# A nanobody against the thiamine biosynthesis protein ThiS

A leucine on a strand of ThiS, a thiamine biosynthesis protein from Pseudomonadota, marks a largely hydrophobic site that also includes a loop phenylalanine and a glutamate. Here a nanobody directed at that site is edited step by step. All structures and effects come from computation, and none from experiment.

Target sequence: MRLEVNGTPQELRATTLSDLIDELGYEAACVATALNGHFVPLGLRGATPLSEGAKVEVLAPMQGG

Starting nanobody: QVQLQESGGGLVQPGGSLRLSCAASGLTSRIKYMGWFRQAPGKEREFVAMIKWSGGSTDYADSVKGRFTISRDNGKNTVYLQMDSLKPEDTAVYYCAALVSVPLGGGGEKTENSWGQGTQVTVSS

Co-folded model of the target and the binder:
Amino acid sequence: MRLEVNGTPQELRATTLSDLIDELGYEAACVATALNGHFVPLGLRGATPLSEGAKVEVLAPMQGG
Amino acid sequence: QVQLQESGGGLVQPGGSLRLSCAASGLTSRIKYMGWFRQAPGKEREFVAMIKWSGGSTDYADSVKGRFTISRDNGKNTVYLQMDSLKPEDTAVYYCAALVSVPLGGGGEKTENSWGQGTQVTVSS
Repeated sequence: MRLEVNGTPQELRATTLSDLIDELGYEAACVATALNGHFVPLGLRGATPLSEGAKVEVLAPMQGG
Repeated sequence: QVQLQESGGGLVQPGGSLRLSCAASGLTSRIKYMGWFRQAPGKEREFVAMIKWSGGSTDYADSVKGRFTISRDNGKNTVYLQMDSLKPEDTAVYYCAALVSVPLGGGGEKTENSWGQGTQVTVSS
């Protein structure tokens, strides 16, 4: 599945937002996420499907310094 | 570059309240989201609350819902975290964070994180 993560195109296997966060290597409680400009709380990520071309934004600690 | 400065931390008794502030400076027109994370001793830095710069929608960690309120000042590049009904488990260094757009050569954009230095909140008798 081809998505954008923080504006960067990526080919990823995840089909839900929860699986995406795991595939990217984040801890679920340690990030804030939005899908197509709308916040998705941690508890709803597993029920949030991803589509081709989805725009995911992740705010996480330890991004390169 | 966006620079973030937290203030308002301190010592408070359980059941008390504090209001944290975070002032953003620099290329503030590029801020997309702004909010708060916290790190308790011996734990990883965890999400607390986030506000979308445009439109003002919010998200909260389950552990703080109903007790903490994030807001922003329209006339200033400042967000606030009102913390009510504080508990000892809220003791942490609170970090302001922003997700900031960065233009790419060739017309695209990416987003990057910006972080403050942290402010200590201690909830203790």

Residues are numbered sequentially along each chain, without an antibody numbering scheme. In the starting model, target Leu59 meets binder Phe37, Met50, Ala97, Leu99 and Asn113, while target Phe39 lies against binder Tyr33, Met50, Lys52 and Asp59. Target Glu57 forms a salt bridge with binder Lys32. Each variant is made from, and compared with, the best design so far, called the baseline.

Variant 1. Binder asparagine 113, in CDR3, is changed to lysine. The asparagine rests on target Leu59 and hydrogen-bonds to the backbone of Ala60. The edit is expected to reduce affinity and is dropped. Lysine keeps both interactions, but binder Leu99 parts from target Glu57, and binder Thr111 loses a hydrogen bond to target Asn6. The longer, charged side chain may disturb the rest of the loop.

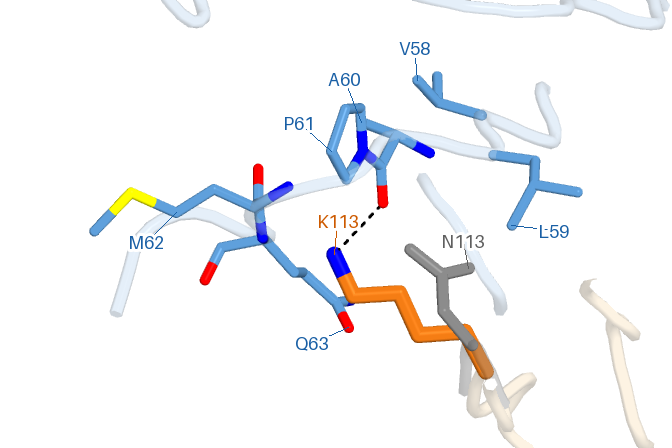
Asparagine 113 to lysine near target Leu59, Ala60 and Pro61, with the old side chain gray, the new one orange and target residues blue. Only one of the repeated predictions is pictured each time, with dashes for its possible hydrogen bonds; the discussion ignores those that don't recur across predictions.

Variant 2. In CDR1, tyrosine 33 is changed to proline. The tyrosine touches target Ala34, Phe39 and Glu57 and hydrogen-bonds to the glutamate. This is predicted to be severely damaging, so tyrosine stays. Proline reaches only Phe39, and binder Leu99 also loses Glu57. The small ring probably leaves the surface uncovered and may constrain the loop's backbone.

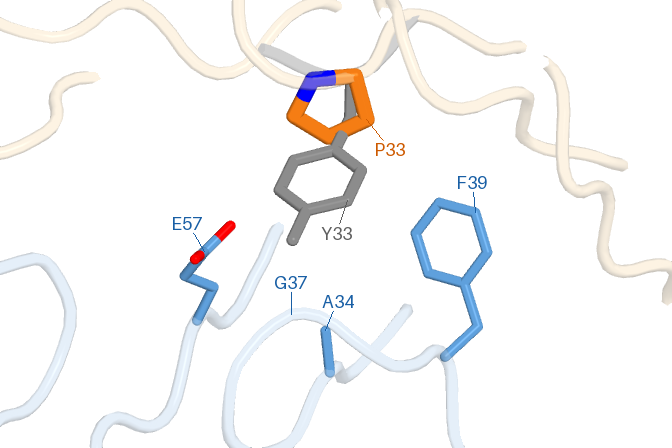
Tyrosine 33 to proline, with target Ala34, Phe39 and Glu57.

Variant 3. The next edit is tyrosine 33 to tryptophan, again replacing the ring that meets target Ala34, Phe39 and Glu57. It is predicted to be tolerated without gain, and the baseline stands. Tryptophan keeps those neighbors and adds target Ala32, Thr33 and Leu59, but makes no hydrogen bond to Glu57. Broader coverage may roughly offset the missing bond.

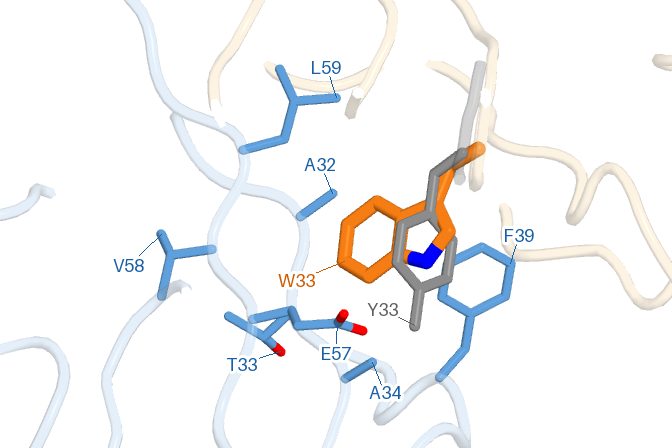
Tyrosine 33 to tryptophan among target Ala32, Thr33, Ala34, Phe39, Glu57 and Leu59.

Variant 4. Binder serine 57, a CDR2 residue that only grazes target Phe39, is changed to alanine. The effect is computed to be neutral, and the edit is not kept. Alanine makes the same marginal contact, which suggests that the hydroxyl contributes little to the interface.

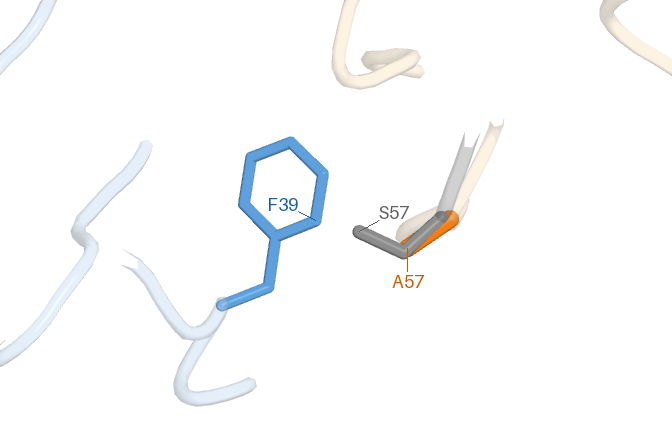
Serine 57 to alanine beside target Phe39.

Variant 5. Binder aspartate 59, which lies in CDR2 against target Phe39 and Pro41, is changed to tyrosine. Expected affinity is about the same, and aspartate remains. Tyrosine keeps Phe39 but leaves Pro41. Among other shifts, binder Tyr33 moves its hydrogen bond from target Glu57 to the Gly37 backbone, and binder Phe47 trades target Val31 for Phe39. Gains and losses appear to cancel.

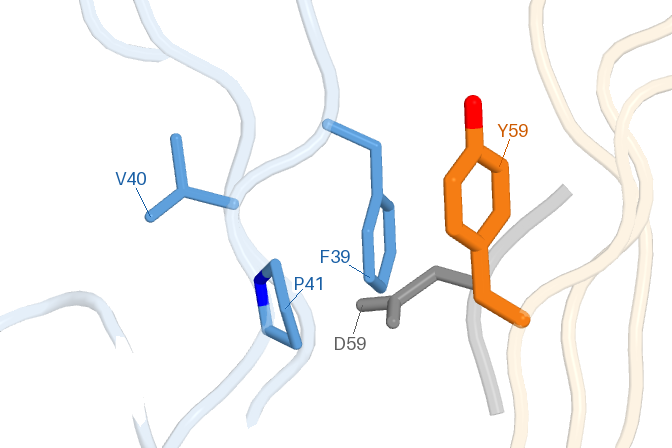
Aspartate 59 to tyrosine, with target Phe39, Val40 and Pro41.

Variant 6. Two edits come together: isoleucine 51 to leucine in CDR2 and threonine 111 to serine in CDR3. The isoleucine scarcely reaches target Phe39, while the threonine lies against target Asn6 with a backbone-to-backbone hydrogen bond and a further hydrogen bond. The pair is expected to enhance affinity and becomes the baseline. Leu51 remains peripheral, and Ser111 keeps the packing and the backbone bond only. Binder Tyr33 now reaches target Leu59 as Ala97 and Asn113 leave it, and binder Phe37 loses target Val31. These contacts do not readily explain the gain, and neither edit can be credited alone.

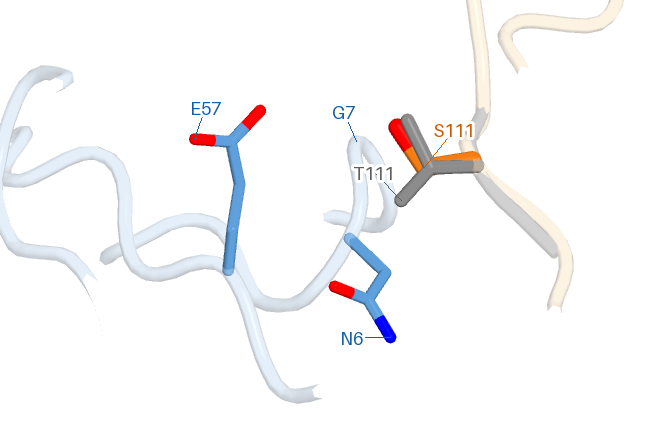
Threonine 111 to serine near target Asn6, Gly7 and Glu57.

Variant 7. Tyrosine 33 to arginine is combined with aspartate 59 to glycine. The tyrosine covers target Ala34, Phe39, Glu57 and Leu59, and the aspartate meets Phe39 and Pro41. The combination is computed to be unfavorable and is set aside. Arginine forms a salt bridge with Glu57 and a hydrogen bond to the target's Gly37 backbone, but gives up the ring's packing. Glycine hardly reaches Phe39, which also loses binder Met50 and Lys52. The new polar bonds may not repay the uncovering of Phe39, though either edit could be responsible.

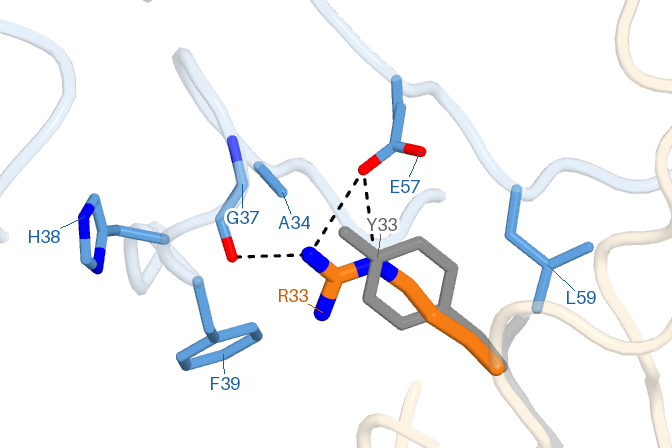
Tyrosine 33 to arginine, with target Gly37, Phe39, Glu57 and Leu59.

Variant 8. Tyrosine 33 to tryptophan returns, now alongside Leu51 and Ser111. Here the tyrosine touches target Ala34, Phe39 and Leu59 and is hydrogen-bonded to Glu57. The edit is predicted to be advantageous and is carried forward. Tryptophan gives up the hydrogen bond and spreads onto target Ala32 and Thr33, while binder Ala97, Asn113 and Trp115 close around Leu59. Better burial of that leucine is a plausible cause. The tryptophan makes the same contacts in variant 3, so its value seems to depend on its surroundings.

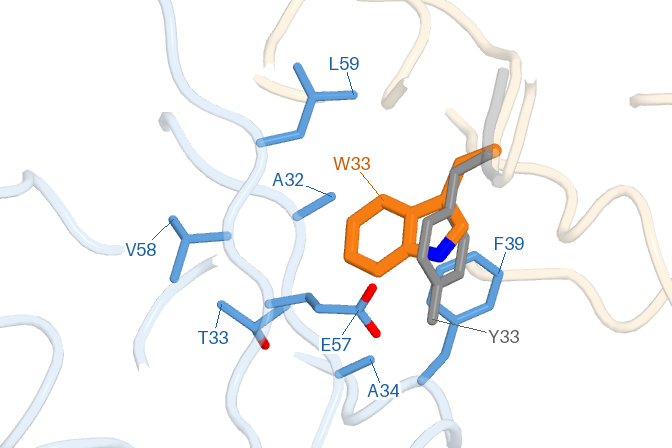
Tyrosine 33 to tryptophan against target Ala32, Thr33, Ala34, Phe39, Glu57 and Leu59.

Variant 9. Leucine 51 to phenylalanine is paired with leucine 99 to proline. The first leucine just brushes target Phe39, and the second, in CDR3, sits on target Glu57 and Leu59. A large reduction in affinity is expected, and both leucines stay. The model cannot place this binder reliably, so no new contacts can be described. Proline may distort CDR3, or phenylalanine may crowd CDR2, and the variant does not separate the two.

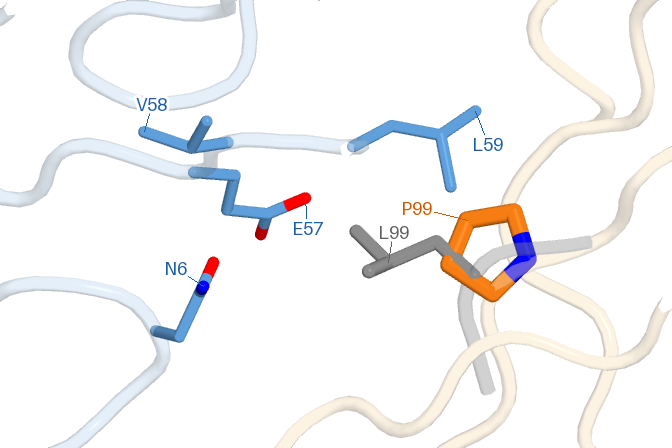
Leucine 99 to proline, with target Asn6, Glu57, Val58 and Leu59.

Variant 10. Asparagine 113, which touches target Leu59 and bonds to the Ala60 backbone, is changed to serine. The result is computed to be favorable, and serine joins the baseline. It still rests on Leu59, but the hydrogen bond is gone and no new contact accounts for the gain. A smaller side chain may simply fit more easily beside the leucine.

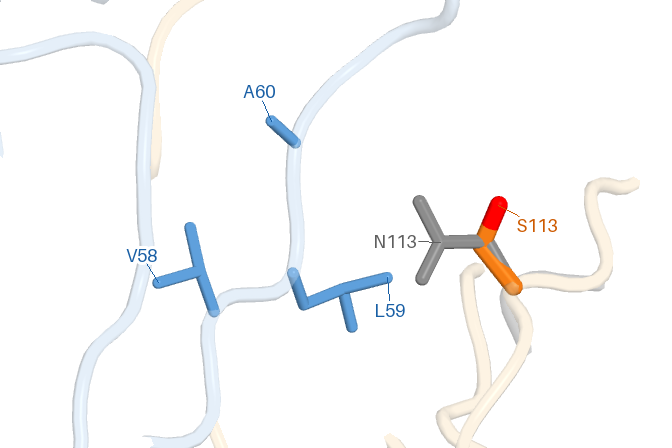
Asparagine 113 to serine beside target Val58, Leu59 and Ala60.

Variant 11. Binder aspartate 59, in contact with target Phe39 and Pro41, is changed to alanine. This edit is predicted to be highly damaging and is discarded. Alanine retains only Phe39, binder Phe37 loses target Pro61, and binder Met50 loses target Ala32. The missing Pro41 contact is not a sufficient explanation, since the tolerated tyrosine also lacks it. The position may need more bulk or polarity than a methyl group supplies.

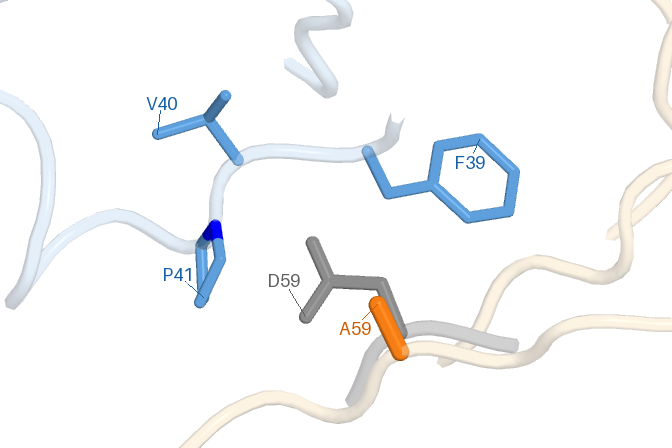
Aspartate 59 to alanine near target Phe39, Val40 and Pro41.

Variant 12. Serine 113, lying against target Leu59, is changed to methionine. The edit is expected to reduce affinity sharply, and serine is retained. Methionine still touches Leu59, but binder Trp33 shifts from target Ala32 and Thr33 toward Gly37 and gains a hydrogen bond to Glu57. Binder Phe37 exchanges target Val31 for Ala60. As with lysine, a long side chain here seems to displace other parts of the interface.

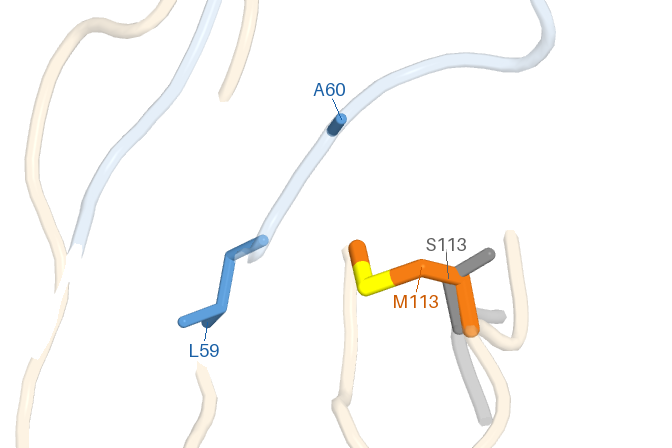
Serine 113 to methionine, with target Leu59 and Ala60.

Variant 13. Serine 113 to methionine is now accompanied by leucine 51 to phenylalanine. The serine contacts target Leu59, and the leucine lies at the fringe of Phe39. Together the edits are computed to be strongly unfavorable, and neither is kept. Phe51 finds no stable contact with the target, Met113 stays on Leu59, and binder Trp33 again leaves target Ala32 and Thr33. Methionine alone could account for the result, and phenylalanine does not rescue it.

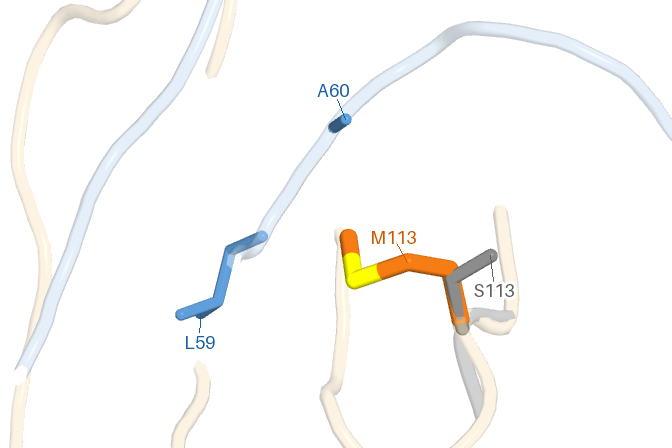
Serine 113 to methionine in the double variant, beside target Leu59 and Ala60.

Variant 14. In CDR2, lysine 52 is changed to histidine. The lysine lies along target Phe39 and hydrogen-bonds to the Gly37 backbone. Predicted affinity hardly moves, leaving the baseline as it is. Histidine keeps the Phe39 contact without the hydrogen bond, so that bond appears dispensable when the phenylalanine stays covered.

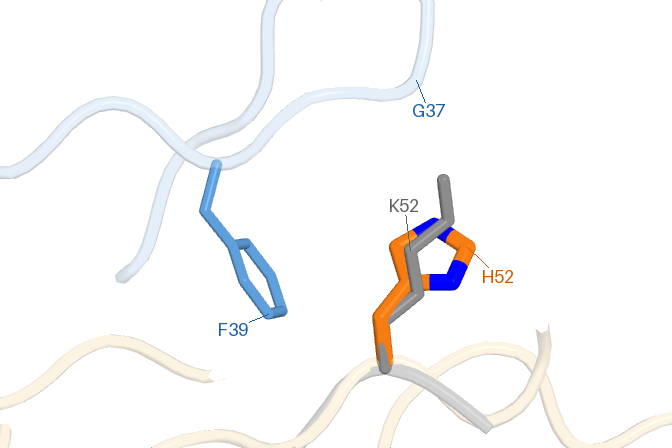
Lysine 52 to histidine next to target Gly37 and Phe39.

Variant 15. The edits are threonine 58 to arginine in CDR2 and alanine 97 to aspartate in CDR3. The threonine only skims target Phe39, whereas the alanine sits against Leu59. The pair is predicted to be very damaging and is dropped. Arginine has no lasting target contact. Aspartate remains against Leu59, and binder Trp33 loses target Ala32, Thr33 and Leu59. Burying a carboxylate against a leucine is a likely cost, although a contribution from the arginine cannot be excluded.

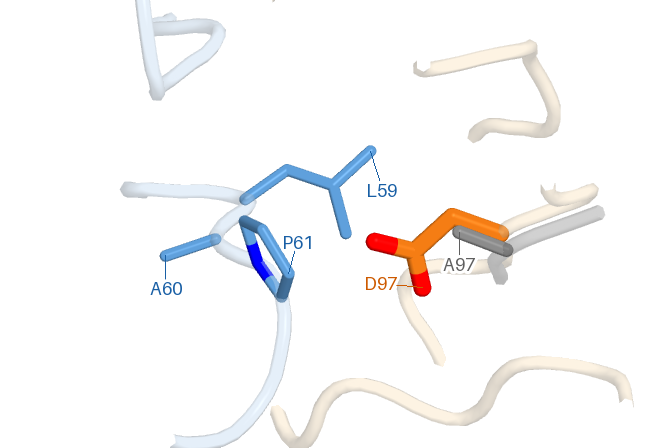
Alanine 97 to aspartate, with target Leu59, Ala60 and Pro61.

Variant 16. Tryptophan 33 to tyrosine and serine 111 to threonine restore two starting residues. The tryptophan spans target Ala32, Thr33, Ala34, Phe39, Glu57 and Leu59, and the serine packs and pairs backbones with Asn6. The reversal is computed to be unfavorable and is not adopted. Tyrosine regains its hydrogen bond to Glu57 but leaves Ala32, Thr33 and Leu59. Threonine adds a hydrogen bond to Asn6 but loses its packing there. Taken together, the edits suggest that close packing is worth more here than these extra bonds.

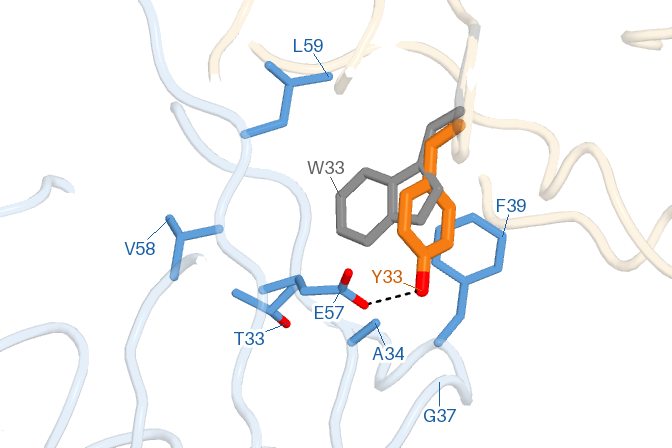
Tryptophan 33 to tyrosine among target Thr33, Ala34, Phe39, Glu57 and Leu59.

Variant 17. Lysine 110, a CDR3 residue in faint contact with target Asn6 and Gly7, is changed to glutamate. The charge reversal is predicted to be tolerated but brings no advantage, so lysine stays. Glutamate forms a hydrogen bond to target Thr8. At the rim of the interface, competition from water probably leaves such a bond with little net value.

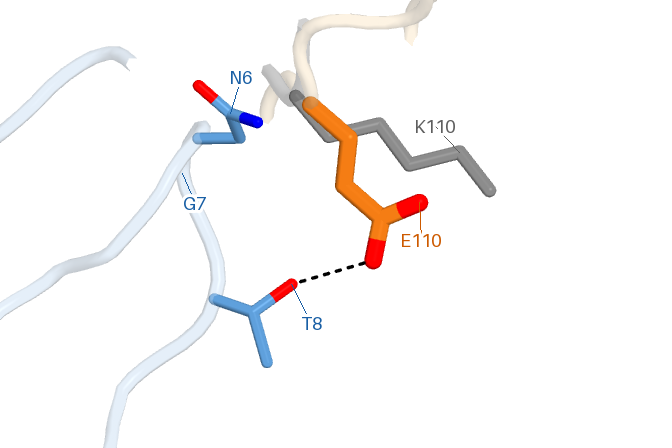
Lysine 110 to glutamate near target Asn6, Gly7 and Thr8.

Variant 18. Leucine 99, resting on target Glu57 and Leu59, is changed to methionine. Reduced affinity is expected, and leucine is kept. Methionine holds Leu59 but exchanges Glu57 for target Val58. Binder Ser111 gains a hydrogen bond to Glu57, while binder Met50 loses target Ala32. The branched leucine may fill this space better than a flexible, unbranched chain.

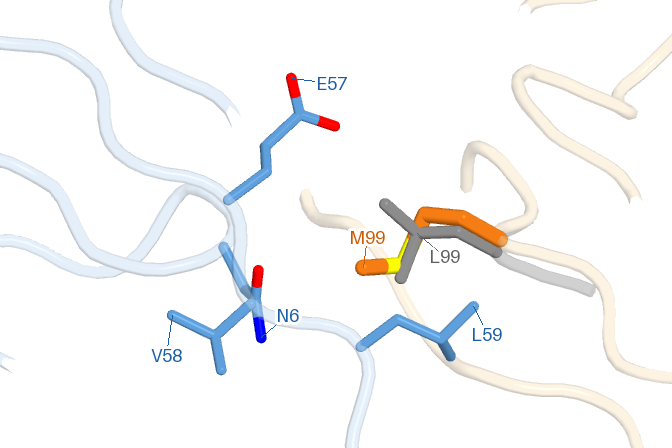
Leucine 99 to methionine, with target Glu57, Val58 and Leu59.

The best design overall is variant 10. It carries tyrosine 33 to tryptophan, isoleucine 51 to leucine, threonine 111 to serine and asparagine 113 to serine. Together these edits are expected to enhance affinity greatly over the starting nanobody, and the interface is modelled with confidence.

Final nanobody: QVQLQESGGGLVQPGGSLRLSCAASGLTSRIKWMGWFRQAPGKEREFVAMLKWSGGSTDYADSVKGRFTISRDNGKNTVYLQMDSLKPEDTAVYYCAALVSVPLGGGGEKSESSWGQGTQVTVSS

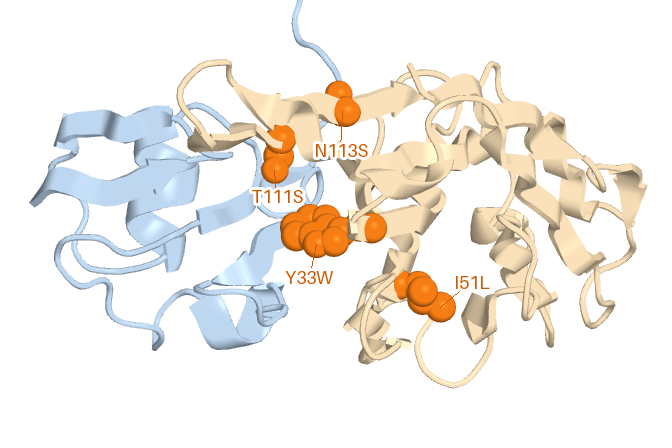
The whole final complex, with the target pale blue, the binder pale orange and the side chains that differ from the start as orange spheres.

For this target, the predictions favor close, mostly nonpolar packing around Leu59 and Phe39. Binder position 33 suits a large aromatic ring that reaches both, with tryptophan preferred once Leu51 and Ser111 are present. Around target Leu59, the preferred binder residues are a small serine at 113, leucine at 99 and probably a small, uncharged residue at 97, supported by Phe37, Met50 and Trp115. Against target Phe39, binder position 52 accepts lysine or histidine, and position 59 accepts aspartate or, as seen in the starting design, tyrosine. The final model also retains the salt bridge from binder Lys32 to target Glu57, and backbone hydrogen bonds from binder Phe47 and Ser111 to target Ala29 and Asn6, respectively.

The predictions disfavor long side chains at binder position 113, proline at 33, alanine at 59 and methionine at 99. Arginine at 33 or 58, phenylalanine at 51, glycine at 59, aspartate at 97 and proline at 99 are suspect, though each appears only with another edit. The edits at peripheral binder positions 57 and 110 make little computed difference, and extra hydrogen bonds are not expected to help when they come at the expense of packing.